Side-chain edits in a minibinder against a Burkholderia DUF1488 protein

The target was a DUF1488 family protein from Burkholderia, and the sequence used may represent a single domain of it.

Target sequence: MDRSSLVWAGVPHSSDGVVFQVRVGRGLQRFHVSRLILEKACDLERLASDARQLECFYEHLAPILAVARKTRSAAKADTVSLNVSDFVRPGSTRAGQDARAGMR

The binding site combined a helical surface, exposed strands and the neighbouring loops. It was faced by a minibinder of 92 residues that made contact mainly through its own strands.

Starting binder sequence: DLEIYLFTFRSKKGKELLILNFVLTENEDGKKVLYLSVDFKKLLSKERQKKIKKNIESIFKEKDPGKYYIIDVDASKITLEEVKKLVKKILQ

Here is the predicted structure of the unmutated complex.
Amino acid sequence: MDRSSLVWAGVPHSSDGVVFQVRVGRGLQRFHVSRLILEKACDLERLASDARQLECFYEHLAPILAVARKTRSAAKADTVSLNVSDFVRPGSTRAGQDARAGMR
Amino acid sequence: DLEIYLFTFRSKKGKELLILNFVLTENEDGKKVLYLSVDFKKLLSKERQKKIKKNIESIFKEKDPGKYYIIDVDASKITLEEVKKLVKKILQ
């Protein structure tokens, strides 16, 4: 799953993170990355606005999509929630340097 | 390659009113597509929301009912400056 598979992203009404849709093969799969994940693994500040959540999501898009690829459910749910444990590892929270290239 | 253009419009007090999120990418046929996700915040008046939605629909085809619009585009013509022109038309 590469970055070009992203179809859209948006912040749900609850303001809890980012819901996004990606193309997987010939189909589409919706995912949810929570505000907690963005705060714990993606350097999002506490009480960040919806726009900041989207900016943070895009800045870390590559690692988020990598987790989404591993978490993908073929048929179990319309929206697959990502787990924070899949992002947080000893010494691995600073992988954002290459993620800035596509941000606008 | 993926290109993302995010536009946030705020009140004088800094509260978000509208978020326009463009994604330029490829569909399954290898064609470039410009996706637009629109987030209308509660503080934006219903009259203004209706006007903006009408402007969007004059430019974009709606793929799903509600927030999301998709057009077929020639990606060589979609630059930041062209996206800024689209934003102006949307906010007209």

The helical part of the site included target D50, A51, L54 and Y58, with S49 in the loop just before them. The strands presented target V7, W8 and A9 and the arginines R23 and R30, while target V11, P12, H13 and S15 lay in a loop. All structures and changes in binding described here came from computation, not from measurement. Each edit was made in the binder and judged against the working design, meaning the best design up to that point.

Design 1. The edit T8V replaced a threonine in the binder's first strand that rested against target A51. The modelled interaction became much stronger, and the edit was carried forward. Valine lay against the same alanine, and the binder shifted its position on the target. Valine has nearly the shape of threonine, with a methyl group in place of the hydroxyl, so a wholly nonpolar side chain probably suited the alanine better, although the shift may also have contributed.

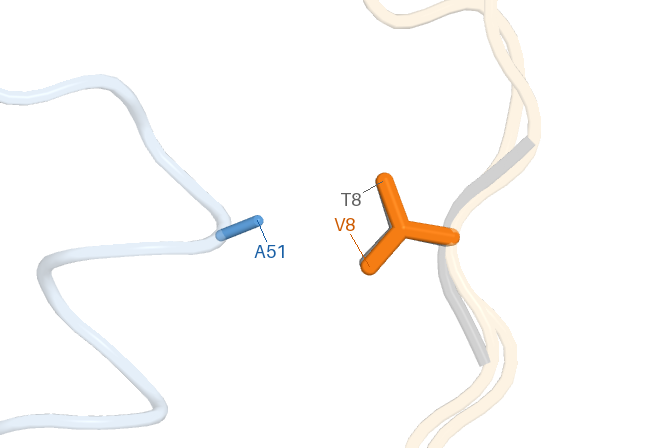
T8V beside target A51, with the old side chain in gray, the new one in orange and the target in blue. The close-ups each come from a single predicted structure, whose polar contacts are dashed; the text follows the consensus of the predictions, so the two can differ.

Design 2. V33E changed a valine in the third strand that had no lasting contact with the target. Computed binding went up, and the edit joined T8V in the working design. The glutamate formed a salt bridge with target R23, while binder L2 came against target L6 and binder T25 gained a hydrogen bond to that residue's backbone. Giving an unused position a charge complementary to the arginine was the likely source of the gain.

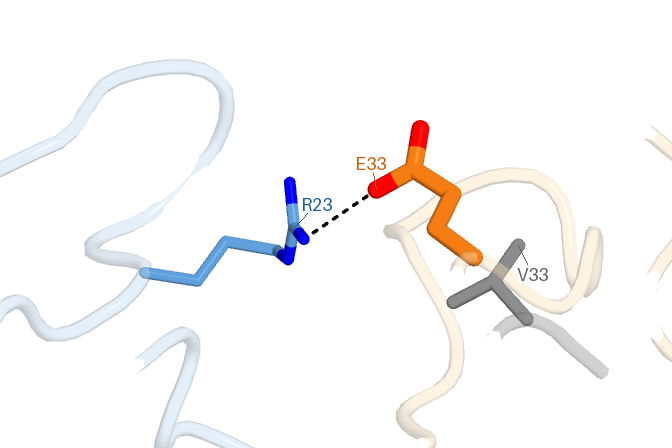
V33E shown with target R23.

Design 3. Binder E16, in a loop, hydrogen-bonded to target S49 and to the backbone of target D50 and A51. It also leaned on that alanine and lay near the like charge of the aspartate. The edit E16M was predicted to weaken binding greatly and was not kept. Methionine only grazed these residues, and contacts with target L6 were lost, along with that between binder V23 and target V7. A carboxylate can accept hydrogen bonds from the exposed backbone amides at the start of a helix, a role that apparently outweighed any repulsion from target D50.

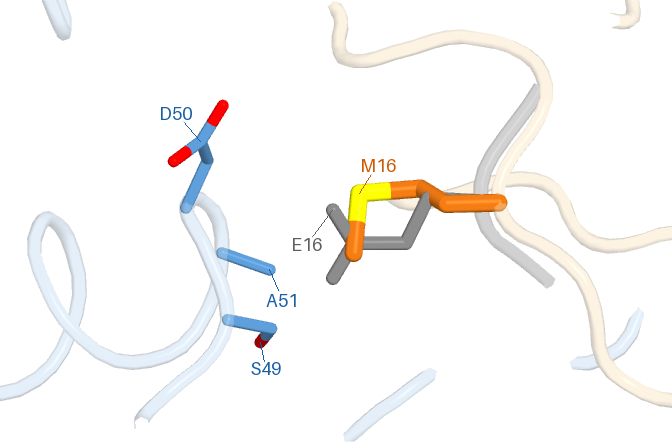
E16M with target S49, D50 and A51, the old binder superimposed on the new pose.

Design 4. I78M altered a loop isoleucine that made no persistent contact with the target. Computed binding stayed about level, and the working design kept isoleucine. The methionine found no partner either, as might be expected of an exchange between nonpolar residues away from the interface.

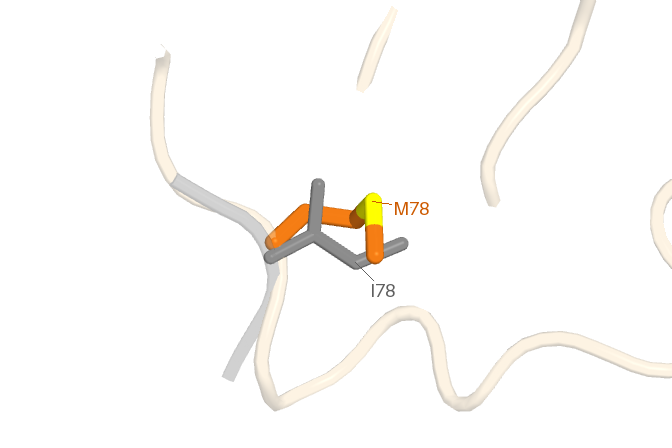
I78M, with no target residue near enough to be drawn.

Design 5. In the second strand, V23R replaced a valine that sat against target V7. The result was a far poorer predicted binder and was set aside. The arginine hydrogen-bonded to the backbone of target V7 and lay against target W8, but the binder moved. Although some contacts formed elsewhere, binder N21 and T25 lost their hydrogen bonds to the backbone of target A9 and L6, respectively. The long, charged side chain probably could not occupy this small nonpolar site without disturbing its neighbours.

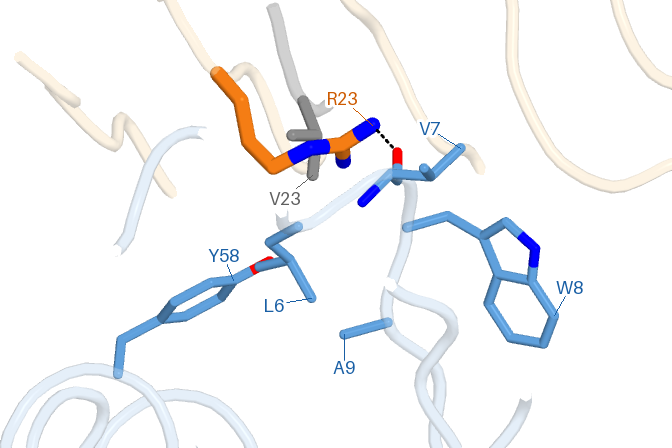
V23R among target L6, V7, W8, A9 and Y58.

Design 6. D39K reversed the charge of a third-strand aspartate that lay close to another negative residue, target D50. The edit was expected to enhance affinity, and the working design became T8V+V33E+D39K. The lysine made a salt bridge with target D50 and hydrogen bonds to target S15 and the backbone of target P12. It seems to have turned a repulsion into an attraction while reaching far enough to engage the target loop.

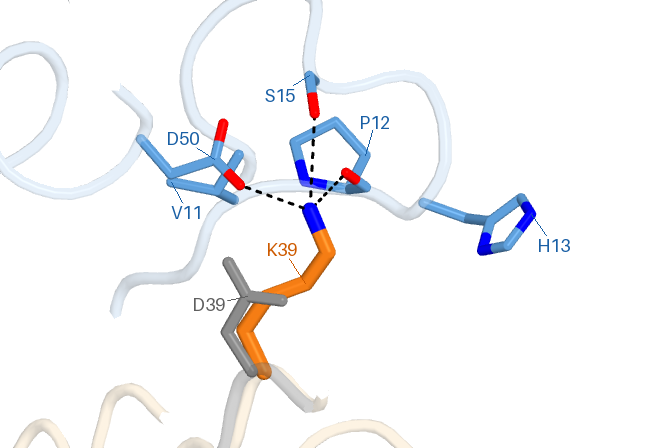
D39K with target V11, P12, H13, S15 and D50.

Design 7. E28D shortened a loop glutamate that only brushed target R23 and R26. The modelled interaction was essentially unchanged, and the edit was not adopted. Aspartate made similarly faint contact with both arginines and with target G25. With the charge preserved and no firm contact at stake, side-chain length appeared to matter little.

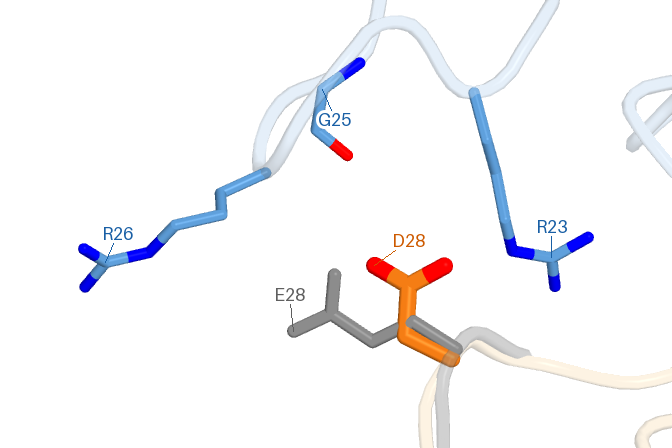
E28D near target R23, G25 and R26.

Design 8. K39I exchanged the lysine that paired with target D50 and hydrogen-bonded to target P12 and S15. Computed binding went down, so lysine remained. Isoleucine settled against target V11 but made none of the polar contacts. Since isoleucine also avoids the repulsion of the original aspartate, the comparison suggested that the lysine's salt bridge and hydrogen bonds had value of their own.

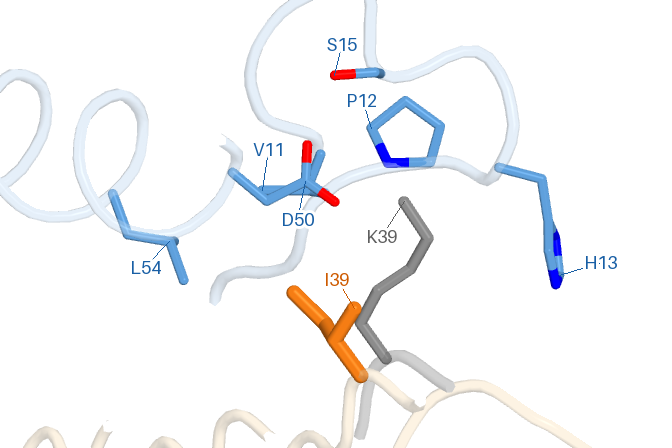
K39I with target V11, P12, H13, S15, D50 and L54.

Design 9. Binder E26, in the second strand, hydrogen-bonded through its backbone to target R23. The edit E26Y gave neither a better nor a poorer predicted binder and was dropped. Tyrosine preserved the hydrogen bond, presumably because a main-chain contact asks little of the side chain.

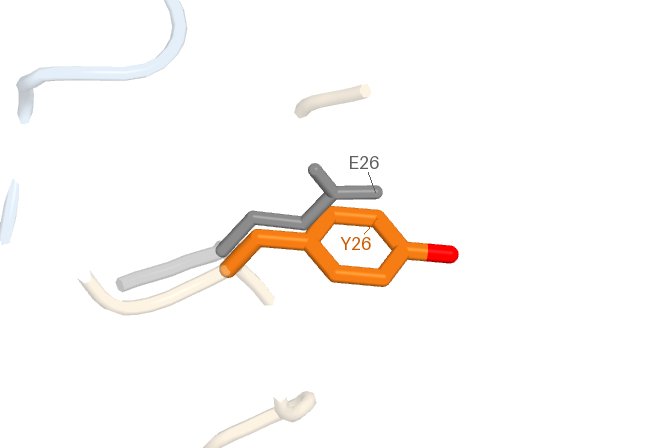
E26Y, with no target residue within drawing distance.

Design 10. D64K put lysine in place of a fourth-strand aspartate that formed a salt bridge with target R30. Predicted affinity hardly moved, and the aspartate was retained. The lysine had no stable target contact, and binder K67 was no longer close to the like charge of target R30. The lost attraction and the relieved repulsion may have cancelled, or the salt bridge may have been worth little.

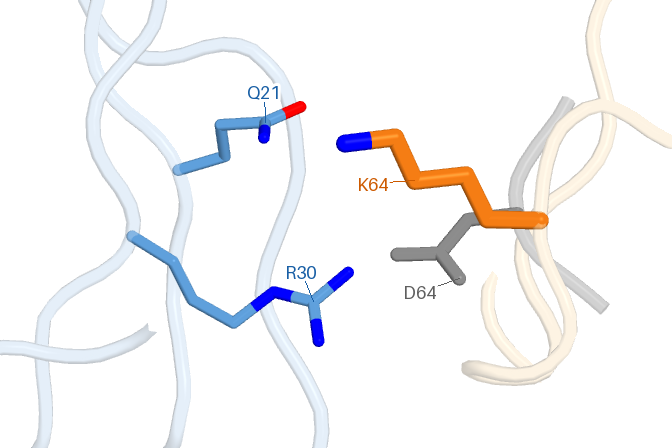
D64K shown with target Q21 and R30.

Design 11. In the fifth strand, K67Y replaced a lysine that lay against target W8 and near the positive charge of target R30. The modelled interaction was about as strong as before, and the working design stood. Tyrosine touched target W8, V19 and R30 and removed the pairing of like charges. The contacts did not explain why this brought no gain.

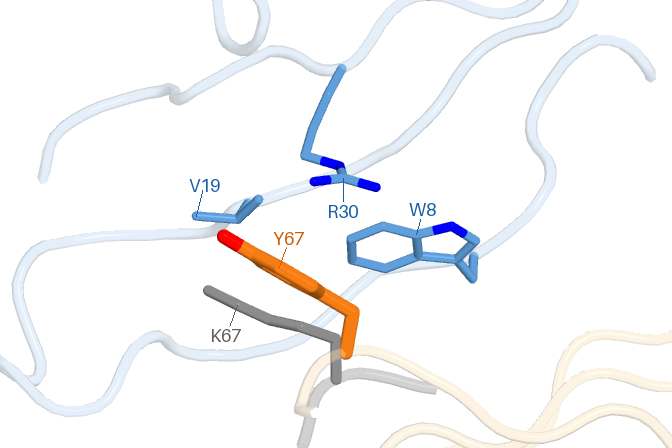
K67Y with target W8, V19 and R30, the old binder overlaid on the new pose.

Design 12. V8I enlarged the first-strand valine that rested on target A51. The edit was predicted to leave binding much the same, and valine stayed. Isoleucine kept the contact with the alanine. Taken with design 1, this suggested that nonpolar character mattered at this position, whereas an extra carbon was merely tolerated.

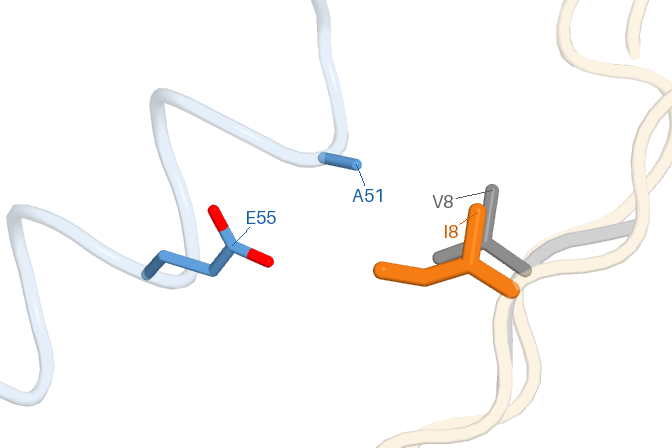
V8I beside target A51 and E55.

Design 13. D64T substituted a neutral residue for the aspartate paired with target R30. Computed binding showed no clear change, and the edit was not taken up. Threonine made only glancing contact with the arginine. Both edits at this position thus gave up the salt bridge without evident cost, which implied that it contributed little.

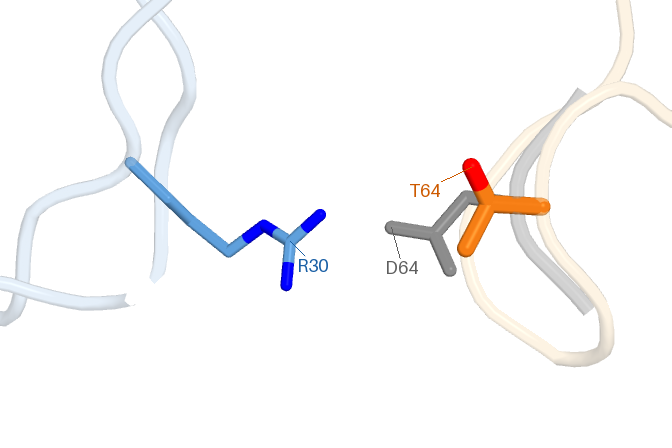
D64T shown with target R30.

Design 14. D1H changed the binder's first residue, a loop aspartate with no regular partner on the target. Expected affinity remained about the same, and the aspartate was kept. Histidine likewise formed no lasting contact, so this terminal side chain probably had little part in recognition.

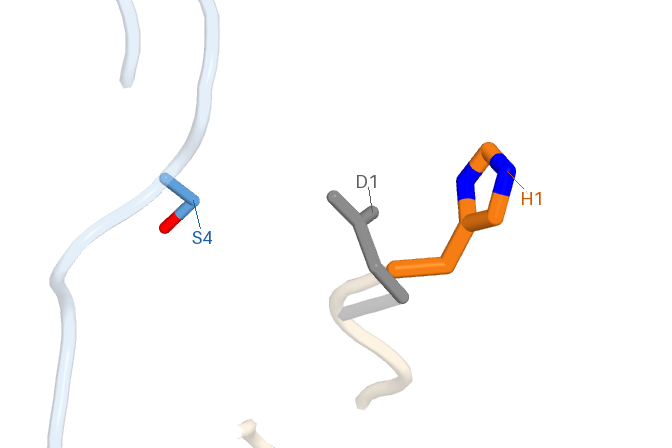
D1H near target S4.

Design 15. E26M replaced the second-strand glutamate whose backbone hydrogen-bonded to target R23. The modelled interaction grew neither appreciably stronger nor weaker, and the edit was left out. Methionine only skimmed target S4 and R23, and the hydrogen bond was no longer seen. Since glutamate, tyrosine and methionine fared alike, neither the side chain nor that bond seemed important.

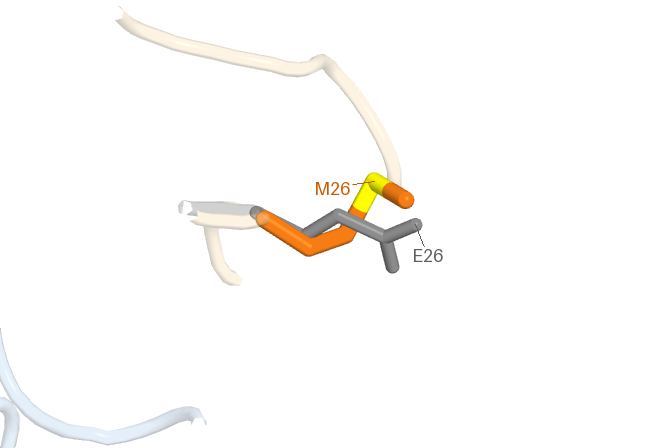
E26M, with the old binder superimposed on the new pose and no target residue close enough to show.

Design 16. E16R reversed the charge of the loop glutamate that hydrogen-bonded to target S49 and the backbone of target D50 and A51. Computed binding fell steeply, and the glutamate stayed. Arginine rested against target S49 without those hydrogen bonds, and the binder shifted. Binder V8 and I19 lost contact with target A51, as did binder V23 with target V7. A positive charge might have seemed suited to the vicinity of target D50, but arginine, like methionine, is a poor substitute for a hydrogen-bond acceptor. Both results pointed to the glutamate as an anchor at the start of the helix.

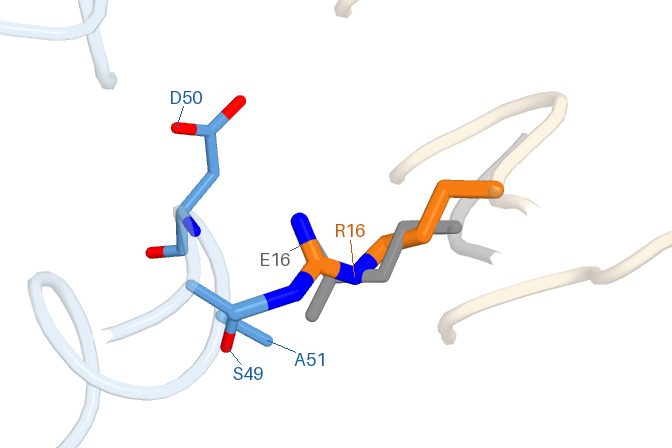
E16R with target S49, D50 and A51.

Design 17. N27E altered a second-strand asparagine in marginal contact with target R23. The design was a comparable predicted binder and did not displace the working design. The glutamate formed a salt bridge with that arginine, and binder T25 came against target V7. Because binder E33 already paired with target R23 in the working design, a second carboxylate may have had little to add.

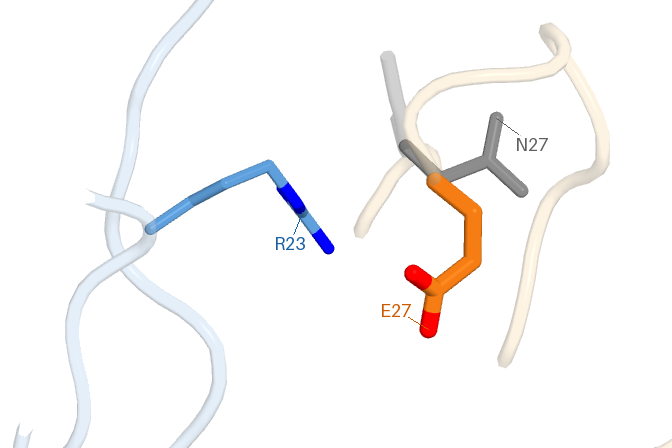
N27E beside target R23.

Design 18. N27D placed a shorter acid at the same position, where asparagine lightly touched target R23. No appreciable change in affinity was predicted, and asparagine was retained. Aspartate remained at the fringe of the arginine and formed no salt bridge. An added negative charge here appeared to make little difference, whether or not it reached the target.

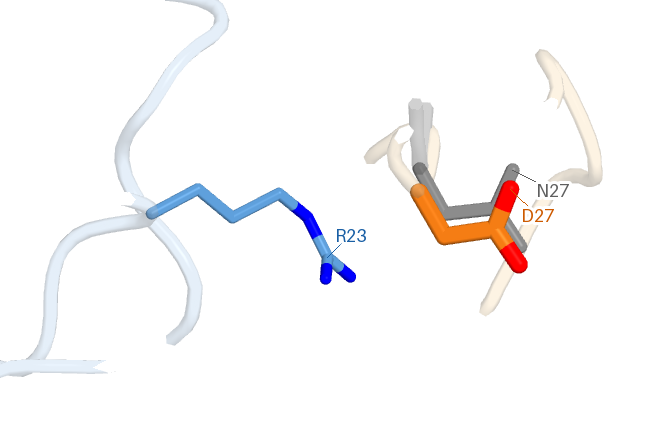
N27D beside target R23.

The best design overall was design 6, which carried T8V+V33E+D39K. It was a far better predicted binder than the starting design, and its interface was modelled with confidence.

Final binder sequence: DLEIYLFVFRSKKGKELLILNFVLTENEDGKKELYLSVKFKKLLSKERQKKIKKNIESIFKEKDPGKYYIIDVDASKITLEEVKKLVKKILQ

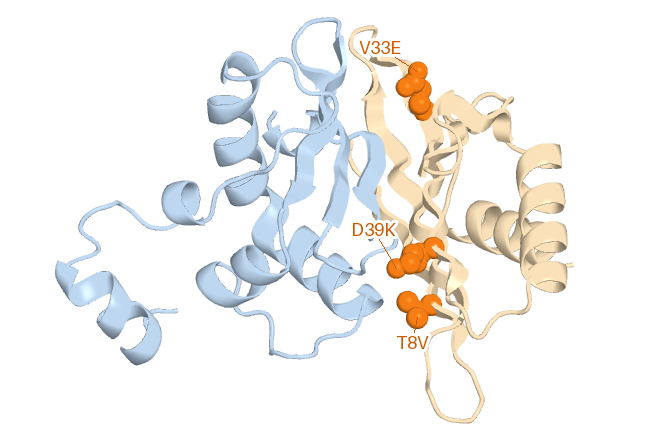
The whole final complex, with the target in pale blue, the binder in pale orange and the side chains changed by T8V+V33E+D39K as orange spheres.

The predictions favored a binder that held the start of the target helix at D50 and A51 in several ways. Binder position 16 called for a hydrogen-bond acceptor, supplied by glutamate, even with a like charge nearby. Position 8 did best with a branched nonpolar residue, valine or isoleucine, against target A51. Position 39 favored lysine, which linked target D50 with the loop at target P12 and S15. Along the target strands, the preferred binder residues were a compact valine at position 23, against target V7, and a glutamate at position 33, opposite target R23. Binder I4, L6, N21, Y35, K41 and Y68 were among the other interface residues, but their importance was not tested.

The predictions argued against methionine or arginine at binder position 16, arginine at 23, threonine at 8, and aspartate or isoleucine at 39. The substitutions tried at positions 1, 26, 27, 28, 64, 67 and 78 made little difference, even when they added or removed a salt bridge. Computed binding was best served by preserving the hydrogen bonds to the target backbone, matching small nonpolar patches with compact nonpolar side chains, and placing complementary charges beside target D50 and R23.